Side-chain swaps in an antibody Fv against the mitochondrial 10 kDa heat shock protein

The surface that this antibody covered on the mitochondrial 10 kDa heat shock protein consisted mostly of strands, bordered by loops and a short stretch of helix. It combined a hydrophobic patch, exposed backbone groups and several charged side chains.

Target sequence: MATSIKSIRALAPLLDRVLVQRIKAEAKTASGIFLPESSVEKLNEAKVLAVGPGALDKKGNRLPMGVAVGDRVLIPQFGGSPVKAGEEEYQLFRDSEILAKINE

Starting Fv: VH: QVQLVQSGAEVKKPGASVKVSCKASGYTSAFDLINWMRQAPGQGLEWMGWIYIRDGKPKYADKFQGRVTFTLDTSISTAYMELSRLRSDDTAVYYCARSHVIDDYFDYWGQGTLVTVSS VL: DVVMTQSPLSLPVTLGQPASISCRSSQSLLDSYGTAYLHWYLQKPGQSPQLLIYKVSNRFSGVPDRFSGSGSGTDFTLKISRVEAEDVGVYYCMQSLFRPFTFGQGTKLEIK

Predicted starting complex, target first:
């Protein structure tokens, strides 16, 4: 079950956590061909919405994050921690769980 | 309704700096960006970068990296763009505009600030 | 950087007639879901730009339905079904899939 909160404004990722949102698929392609809802694959592209300050190493230094706000990223099909706020769904991942950045 | 109000026109000499303000009012989302564009007289629009309201972190277009600084004063809902080492070809109208991180289109624009750089 | 090319650059139109503006990108503007990040703005004389159409075909709030957008991953069109006097100004397309965000050169629409 997704964690539900009243406002996403209050959520601040801790350590190396990253708040993302999957980009919603269009019902048809850019060429205008309609696709049935059942044929739209669950693609794993998301946008980074918030980034934690970084994990700490054993000496207490902040480790840099691998992603930044606004990045297009590839996320795992499953995993992460879902967060629901109103009618919107988000996910929290650790930085290391994000698979790749997509062409920036 | 969202409204962006910019500071007034500036006249500067080459080598100086200019700081333009952009005060935002109205309802906003949790993920708003303030973008900065410029438009030289009779020319098109050029994106300079953004500042993320949530964390105050800027992103600059490479062309302006090292000369422009974006800052934010959240206590007065105001974003700032400072351009240094001005040249005559920096003469332009400078605009702020809002976008959302997900959508990246500019739904509300400030009225523009003319910056004139002349000797 | 993605180059956005508009055509025509100058568009004189008779009042009440249709108008069409083309925008071409040097790269596909589609994300993985098939959504194209192409937007249209109008800059009326003496004003700041205002959003007309976002993501190819979605009219922004308050934009009359005589404005419509269409396109593919690289070729996009803005249409005005019946030009009115308040439509005068410069139209810009913009892409926002790749940073830096880039604009077309603009199309100046005038009533002839």
């Amino acid at each position: 079950m997704a964690t539900s909160i009243k406002s996403i404004r209050a959520l601040a990722p801790l350590l190396d956590r990253v708040l993302v949102q999957r980009i919603k698929a269009e019902a048809k392609t850019a060429s205008g061909i309609f696709l049935p809802e059942s044929s739209v694959e669950k693609l794993n592209e998301a946008k980074v919405l918030a980034v934690g300050p970084g994990a700490l190493d054993k000496k207490g230094n902040r480790l840099p994050m691998g992603v930044a706000v606004g990045d297009r990223v590839l996320i795992p099909q499953f995993g992460g921690s879902p967060v629901k706020a109103g009618e919107e769904e988000y996910q929290l991942f650790r930085d290391s769980e994000i698979l790749a950045k997509i062409n920036e | 309704q969202v409204q962006l109000v910019q500071s007034g026109a500036e006249v500067k000499k080459p080598g100086a700096s200019v700081k333009v303000s952009c005060k935002a009012s109205g309802y906003t989302s949790a993920f708003d960006l303030i973008n900065w564009m410029r438009q030289a007289p009779g020319q098109g629009l050029e994106w300079m970068g953004w500042i993320y309201i949530r964390d105050g972190k800027p992103k600059y277009a490479d062309k302006f990296q090292g000369r422009v600084t974006f800052t934010l004063d959240t206590s007065i809902s105001t974003a700032y763009m400072e351009l240094s080492r001005l040249r005559s070809d920096d003469t332009a109208v400078y605009y702020c505009a809002r976008s959302h991180v997900i959508d990246d289109y500019f739904d509300y624009w400030g009225q523009g600030t003319l910056v004139t750089v002349s000797s | 950087d993605v180059v956005m090319t508009q055509s025509p650059l100058s568009l004189p139109v008779t009042l009440g007639q249709p108008a069409s503006i083309s925008c071409r990108s040097s790269q596909s503007l589609l994300d993985s879901y098939g959504t194209a990040y192409l937007h249209w703005y109008l800059q009326k004389p003496g004003q700041s730009p205002q959003l007309l159409i976002y993501k190819v075909s979605n009219r922004f709030s308050g934009v009359p339905d005589r404005f419509s957008g269409s396109g593919s991953g690289t070729d996009f069109t803005l249409k005005i079904s019946r030009v009115e006097a308040e439509d005068v100004g410069v139209y810009y397309c913009m892409q926002s899939l790749f940073r830096p965000f880039t604009f077309g050169q603009g199309t100046k629409l005038e009533i002839k």

Residues are numbered sequentially along each chain, without an antibody numbering scheme. All structures and outcomes were computed from models of the interface, and none was measured.

In the starting model, heavy-chain F31 lay against target I8, L19, L49 and Y90. Heavy-chain Y52, R54, V101 and I102 formed hydrogen bonds with the target, and heavy-chain D104 paired with target K47. Light-chain S32 and Y33 gathered around target E45, while light-chain R99 reached target D71 and E104. This design served as the initial running best.

Round 1 combined heavy-chain R54→P / light-chain S32→N, and predicted affinity decreased sharply. The arginine had donated hydrogen bonds to the backbone of target I8 and L11, and the serine had bonded to target E45. The variant could not be placed reliably on the target. Proline cannot donate such bonds and constrains a loop, but the effects of the two swaps could not be separated.

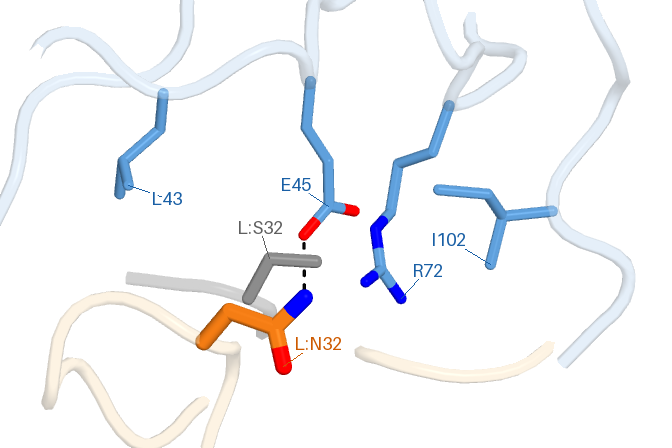
Light-chain S32→N, with the old side chain in gray, the new one in orange and target L43, E45, R72 and I102 in blue. Each close-up shows one of several predicted models, with close polar atoms joined by dashes; only those that persist from model to model count as bonds in the text.

In round 2, heavy-chain R54→E / heavy-chain I102→T made the modelled interface deteriorate severely. Heavy-chain I102 had rested on target K47 and L49, and no dependable complex emerged for the variant. Glutamate suits backbone carbonyls poorly and threonine offers less hydrophobic surface, so either swap may have contributed.

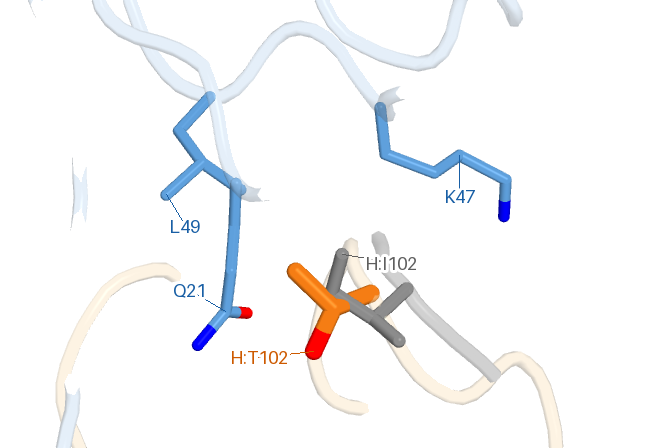
Heavy-chain I102→T beside target Q21, K47 and L49.

Light-chain R99→K, in round 3, left predicted affinity essentially unchanged and was not carried forward. Lysine kept the hydrogen bond to the backbone of target G70 but lost the salt bridges to target D71 and E104. Those pairings therefore seemed dispensable while a long, positive side chain remained.

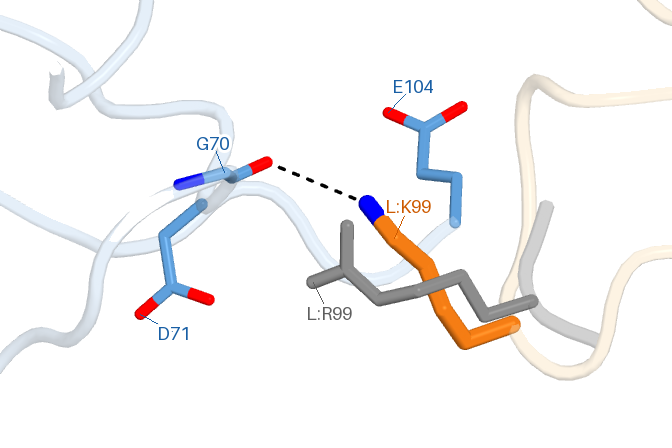
Light-chain R99→K with target G70, D71 and E104.

Round 4 introduced heavy-chain V101→E, and predicted affinity decreased steeply. This CDR-H3 valine had nestled against target L49 and V69 while its backbone bonded to target K47. The variant had no trustworthy binding geometry, plausibly because burying a charge between hydrophobic side chains is costly.

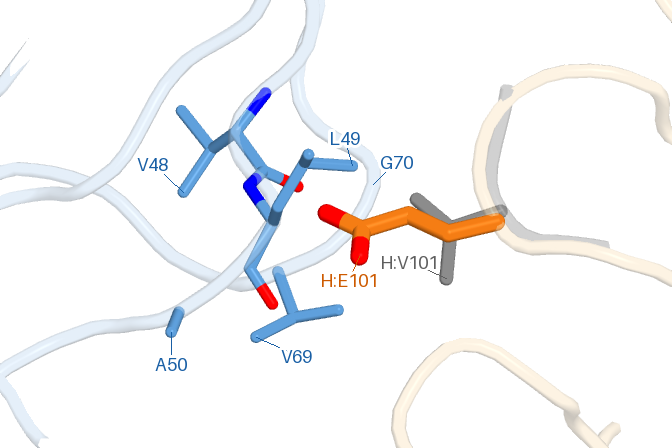
Heavy-chain V101→E, laid onto the earlier design's pose, with target V48, L49, A50, V69 and G70.

With light-chain Y33→A in round 5, the modelled interface improved, and the variant became the running best. The CDR-L1 tyrosine had covered target I23, A25, L43 and E45 and bonded to the backbone of the latter two. Alanine only grazed target I23, K24 and L43, while light-chain F98 gained contact with target E104. The local losses did not explain the improvement, although removing a bulky ring may have let the Fv settle differently.

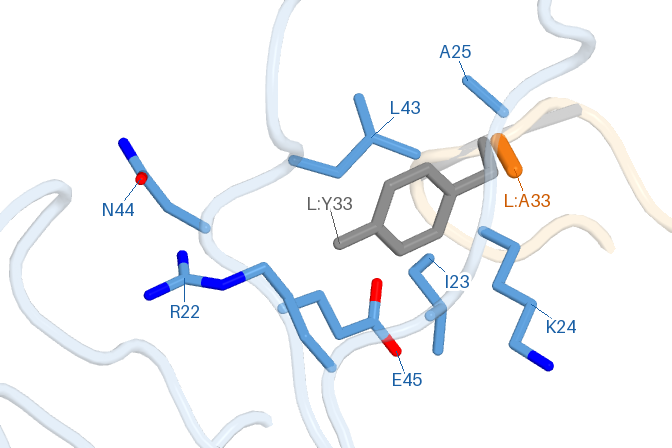
Light-chain Y33→A near target I23, K24, A25, L43 and E45.

Round 6 tested heavy-chain R54→M alone, and predicted affinity decreased. The bonds to the backbone of target I8 and L11 disappeared, methionine found no lasting partner, and heavy-chain V101 lost contact with target L49. Because methionine is long but lacks side-chain donors, the result suggested that this CDR-H2 position relied on hydrogen bonding.

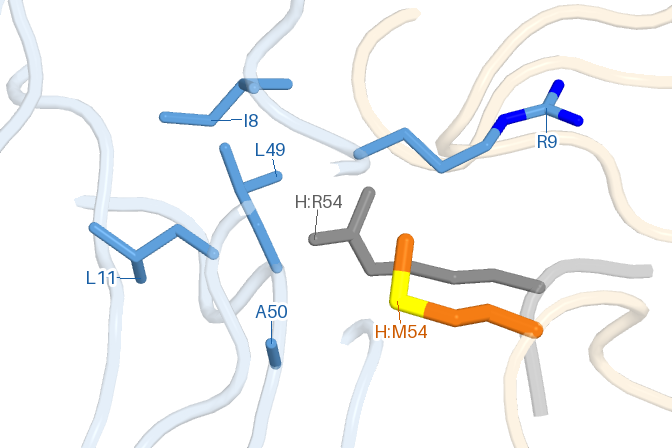
Heavy-chain R54→M with target I8, R9, L11, L49 and A50.

Heavy-chain Y52→E / light-chain D31→G followed in round 7, where the modelled interface deteriorated greatly. The tyrosine had bonded to the backbone of target L49 and leaned on target V69, whereas the aspartate had only brushed target I23, E45 and R72. The variant's placement was uncertain. Losing the ring was a plausible cause, but a more flexible CDR-L1 could also have mattered.

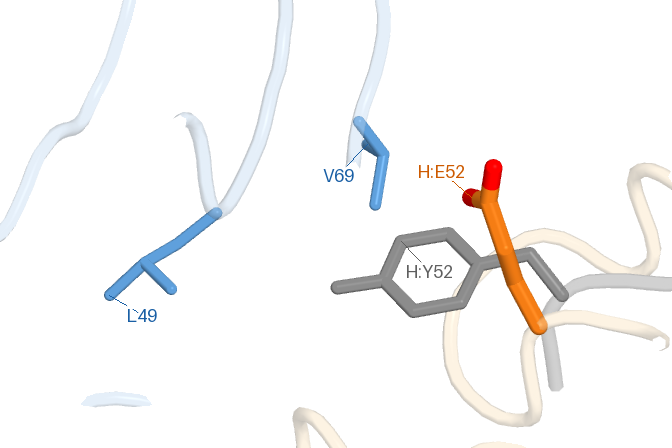
Heavy-chain Y52→E beside target L49 and V69.

Round 8 paired heavy-chain I102→P / light-chain A33→Y, and predicted affinity decreased sharply. Isoleucine had contacted target Q21, K47 and L49, of which proline retained only L49. The restored tyrosine lay on target I23, K24, A25 and L43 without its earlier hydrogen bonds. Reversing round 5 probably carried a cost, to which a stiffer CDR-H3 with less contact may have added.

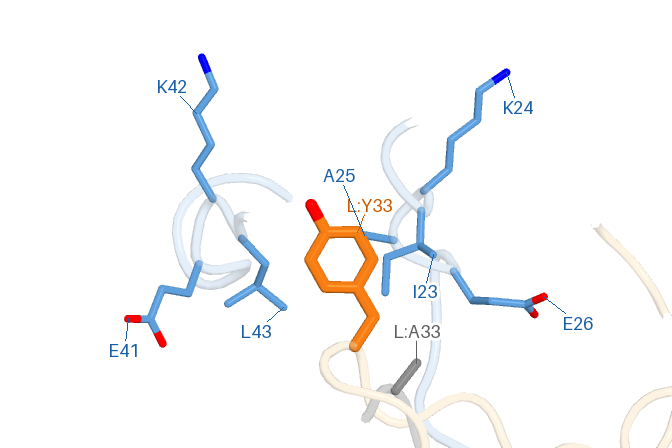
Light-chain A33→Y near target I23, K24, A25 and L43.

After light-chain R99→L in round 9, the modelled interface deteriorated severely. Arginine had bonded to the backbone of target G70 and paired with target D71, and leucine yielded no reliable complex. Set beside the tolerated lysine, this suggested that the acidic edge of the site suited a positive hydrogen-bond donor much more than a branched hydrocarbon.

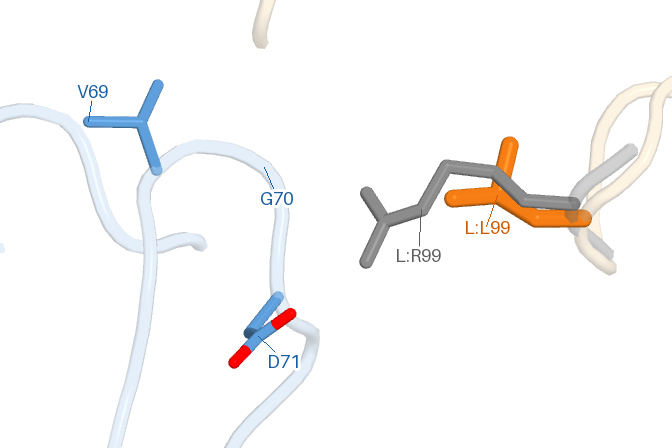
Light-chain R99→L with target V69, G70 and D71.

In round 10, heavy-chain F31→L brought a large decrease in predicted affinity. Phenylalanine had spanned target I8, L19, L49 and Y90, but leucine reached only I8. The backbone bonds from heavy-chain T28 and S29 to target R9 also vanished. Hydrophobicity alone appeared insufficient: the broad ring probably both filled the patch and held CDR-H1 in position.

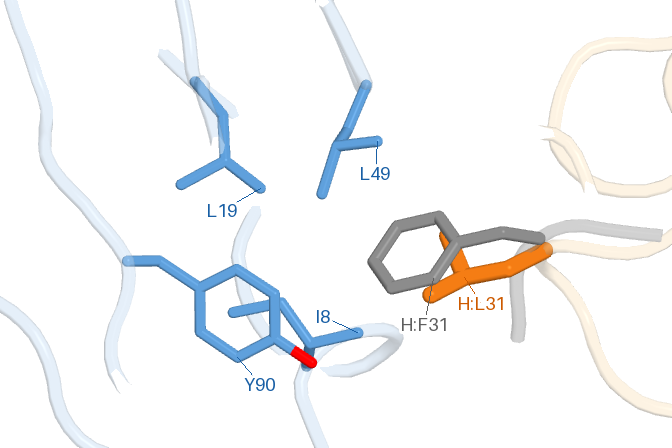
Heavy-chain F31→L among target I8, L19, L49 and Y90.

Round 11 made the swaps heavy-chain R54→K / heavy-chain V101→I, and the modelled interface deteriorated greatly. Lysine bonded to the backbone of target L11 but no longer to I8. Isoleucine kept the backbone bond to target K47 and contact with V69, but traded target L49 for G70. Heavy-chain S29 also lost its bond to target R9. Both swaps preserved chemical class, so exact shape seemed to matter at one or both positions.

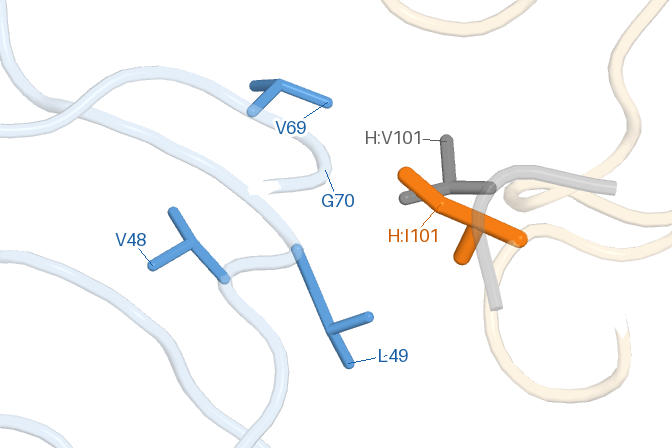
Heavy-chain V101→I with target V48, L49, V69 and G70.

Heavy-chain D55→R was the swap in round 12, and predicted affinity decreased steeply. The aspartate had made only glancing contact with target V69, yet the variant could not be positioned with confidence. Direct contacts did not account for this. A large positive side chain next to heavy-chain R54 may have disturbed CDR-H2.

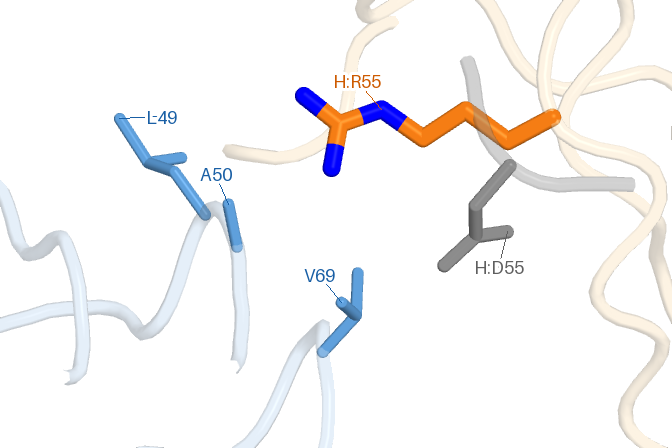
Heavy-chain D55→R, laid onto the earlier design's pose, with target L49, A50 and V69.

Round 13 combined heavy-chain D103→H / light-chain F98→H, and predicted affinity increased. Both swaps joined light-chain A33 in the running best. Heavy-chain position 103 had no persistent target contact before or after, and the light-chain histidine merely skimmed target E104, where phenylalanine had rested. These contacts left the gain unexplained, and neither swap could be credited alone.

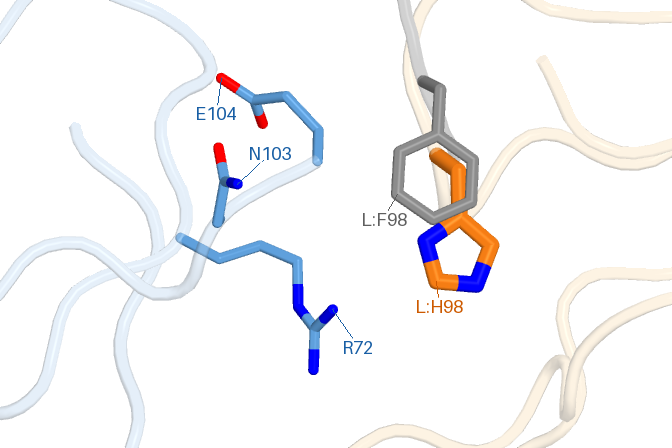
Light-chain F98→H near target R72, N103 and E104.

With light-chain S57→Y in round 14, the modelled interface held about level, and the running best was retained. Neither side chain engaged the target consistently, which suggested that this CDR-L2 position lay outside the working interface.

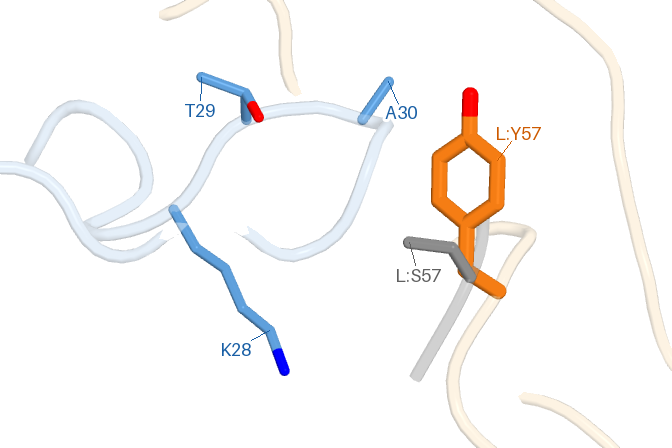
Light-chain S57→Y with target K28, T29 and A30.

In round 15, heavy-chain V101→Y / light-chain T35→V caused the modelled interface to deteriorate severely. No credible arrangement of the complex was found. The heavy-chain valine had fitted against target L49 and V69, while the threonine had lacked a stable target partner. Crowding by tyrosine was a reasonable explanation, although the light-chain swap could have acted indirectly.

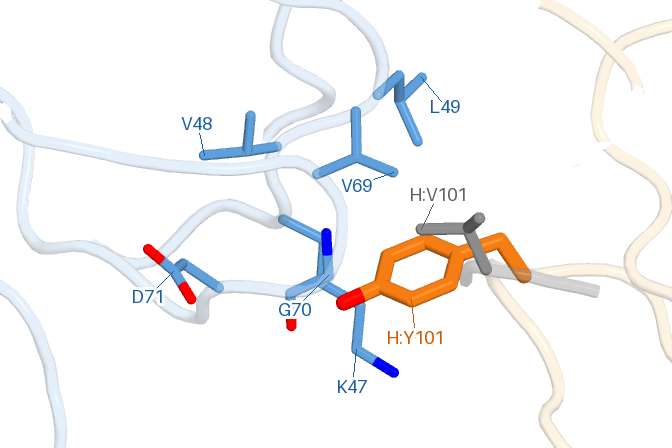
Heavy-chain V101→Y among target K47, L49, V69 and G70.

Round 16 introduced light-chain R99→G, and predicted affinity decreased. The salt bridge to target D71 was lost with nothing in its place, and heavy-chain W50 shifted from target G70 to V69. This again pointed to a role for positive charge. The penalty was milder than with leucine, though the two swaps were made on different designs.

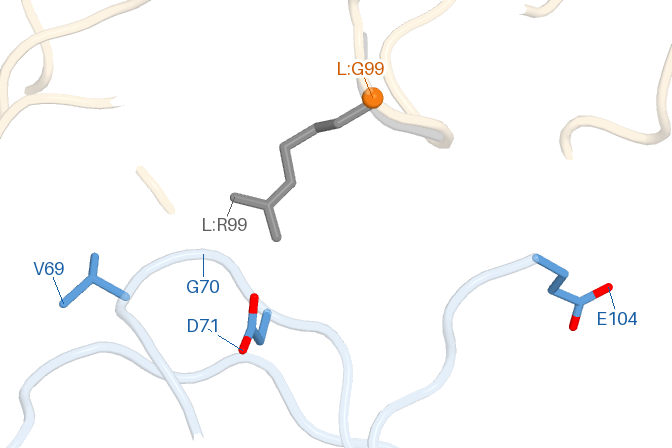
Light-chain R99→G with target V69, G70, D71 and E104.

The best design overall came from round 13 and carried heavy-chain D103→H / light-chain Y33→A / light-chain F98→H. Its predicted affinity was higher than that of the starting Fv, and its interface was modelled with confidence.

Final Fv: VH: QVQLVQSGAEVKKPGASVKVSCKASGYTSAFDLINWMRQAPGQGLEWMGWIYIRDGKPKYADKFQGRVTFTLDTSISTAYMELSRLRSDDTAVYYCARSHVIHDYFDYWGQGTLVTVSS VL: DVVMTQSPLSLPVTLGQPASISCRSSQSLLDSAGTAYLHWYLQKPGQSPQLLIYKVSNRFSGVPDRFSGSGSGTDFTLKISRVEAEDVGVYYCMQSLHRPFTFGQGTKLEIK

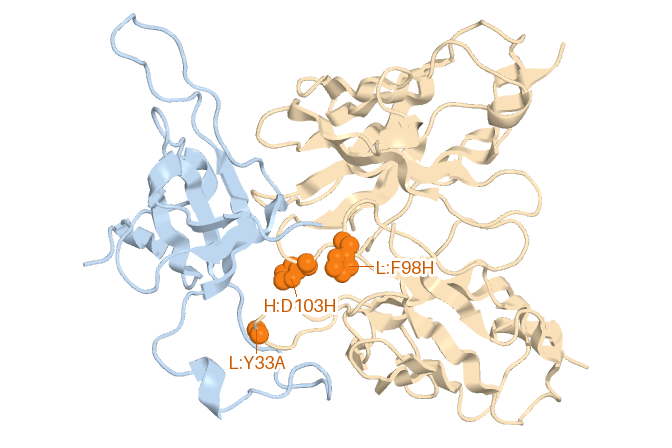
The whole final complex, with the target in pale blue, the binder in pale orange and the side chains that differ from the start as orange spheres.

Taken together, the predictions favored a heavy chain fitted closely to the hydrophobic surface around target L49. They preferred an aromatic ring at heavy-chain 31, arginine at heavy-chain 54 to reach the backbone of target I8 and L11, and a compact valine at heavy-chain 101. Heavy-chain Y52 and I102 also appeared worth keeping, although they were changed only in paired swaps. The final model retained the salt bridge from heavy-chain D104 to target K47 and the bonds from light-chain S32 to target E45, neither of which was tested in isolation.

Elsewhere, the predictions favored alanine over tyrosine at light-chain 33, arginine or lysine at light-chain 99, and histidines introduced together at heavy-chain 103 and light-chain 98. They argued against shrinking heavy-chain F31, removing the donors of heavy-chain R54, placing arginine at heavy-chain 55, putting an acid or probably extra bulk at heavy-chain 101, and stripping the positive charge from light-chain 99.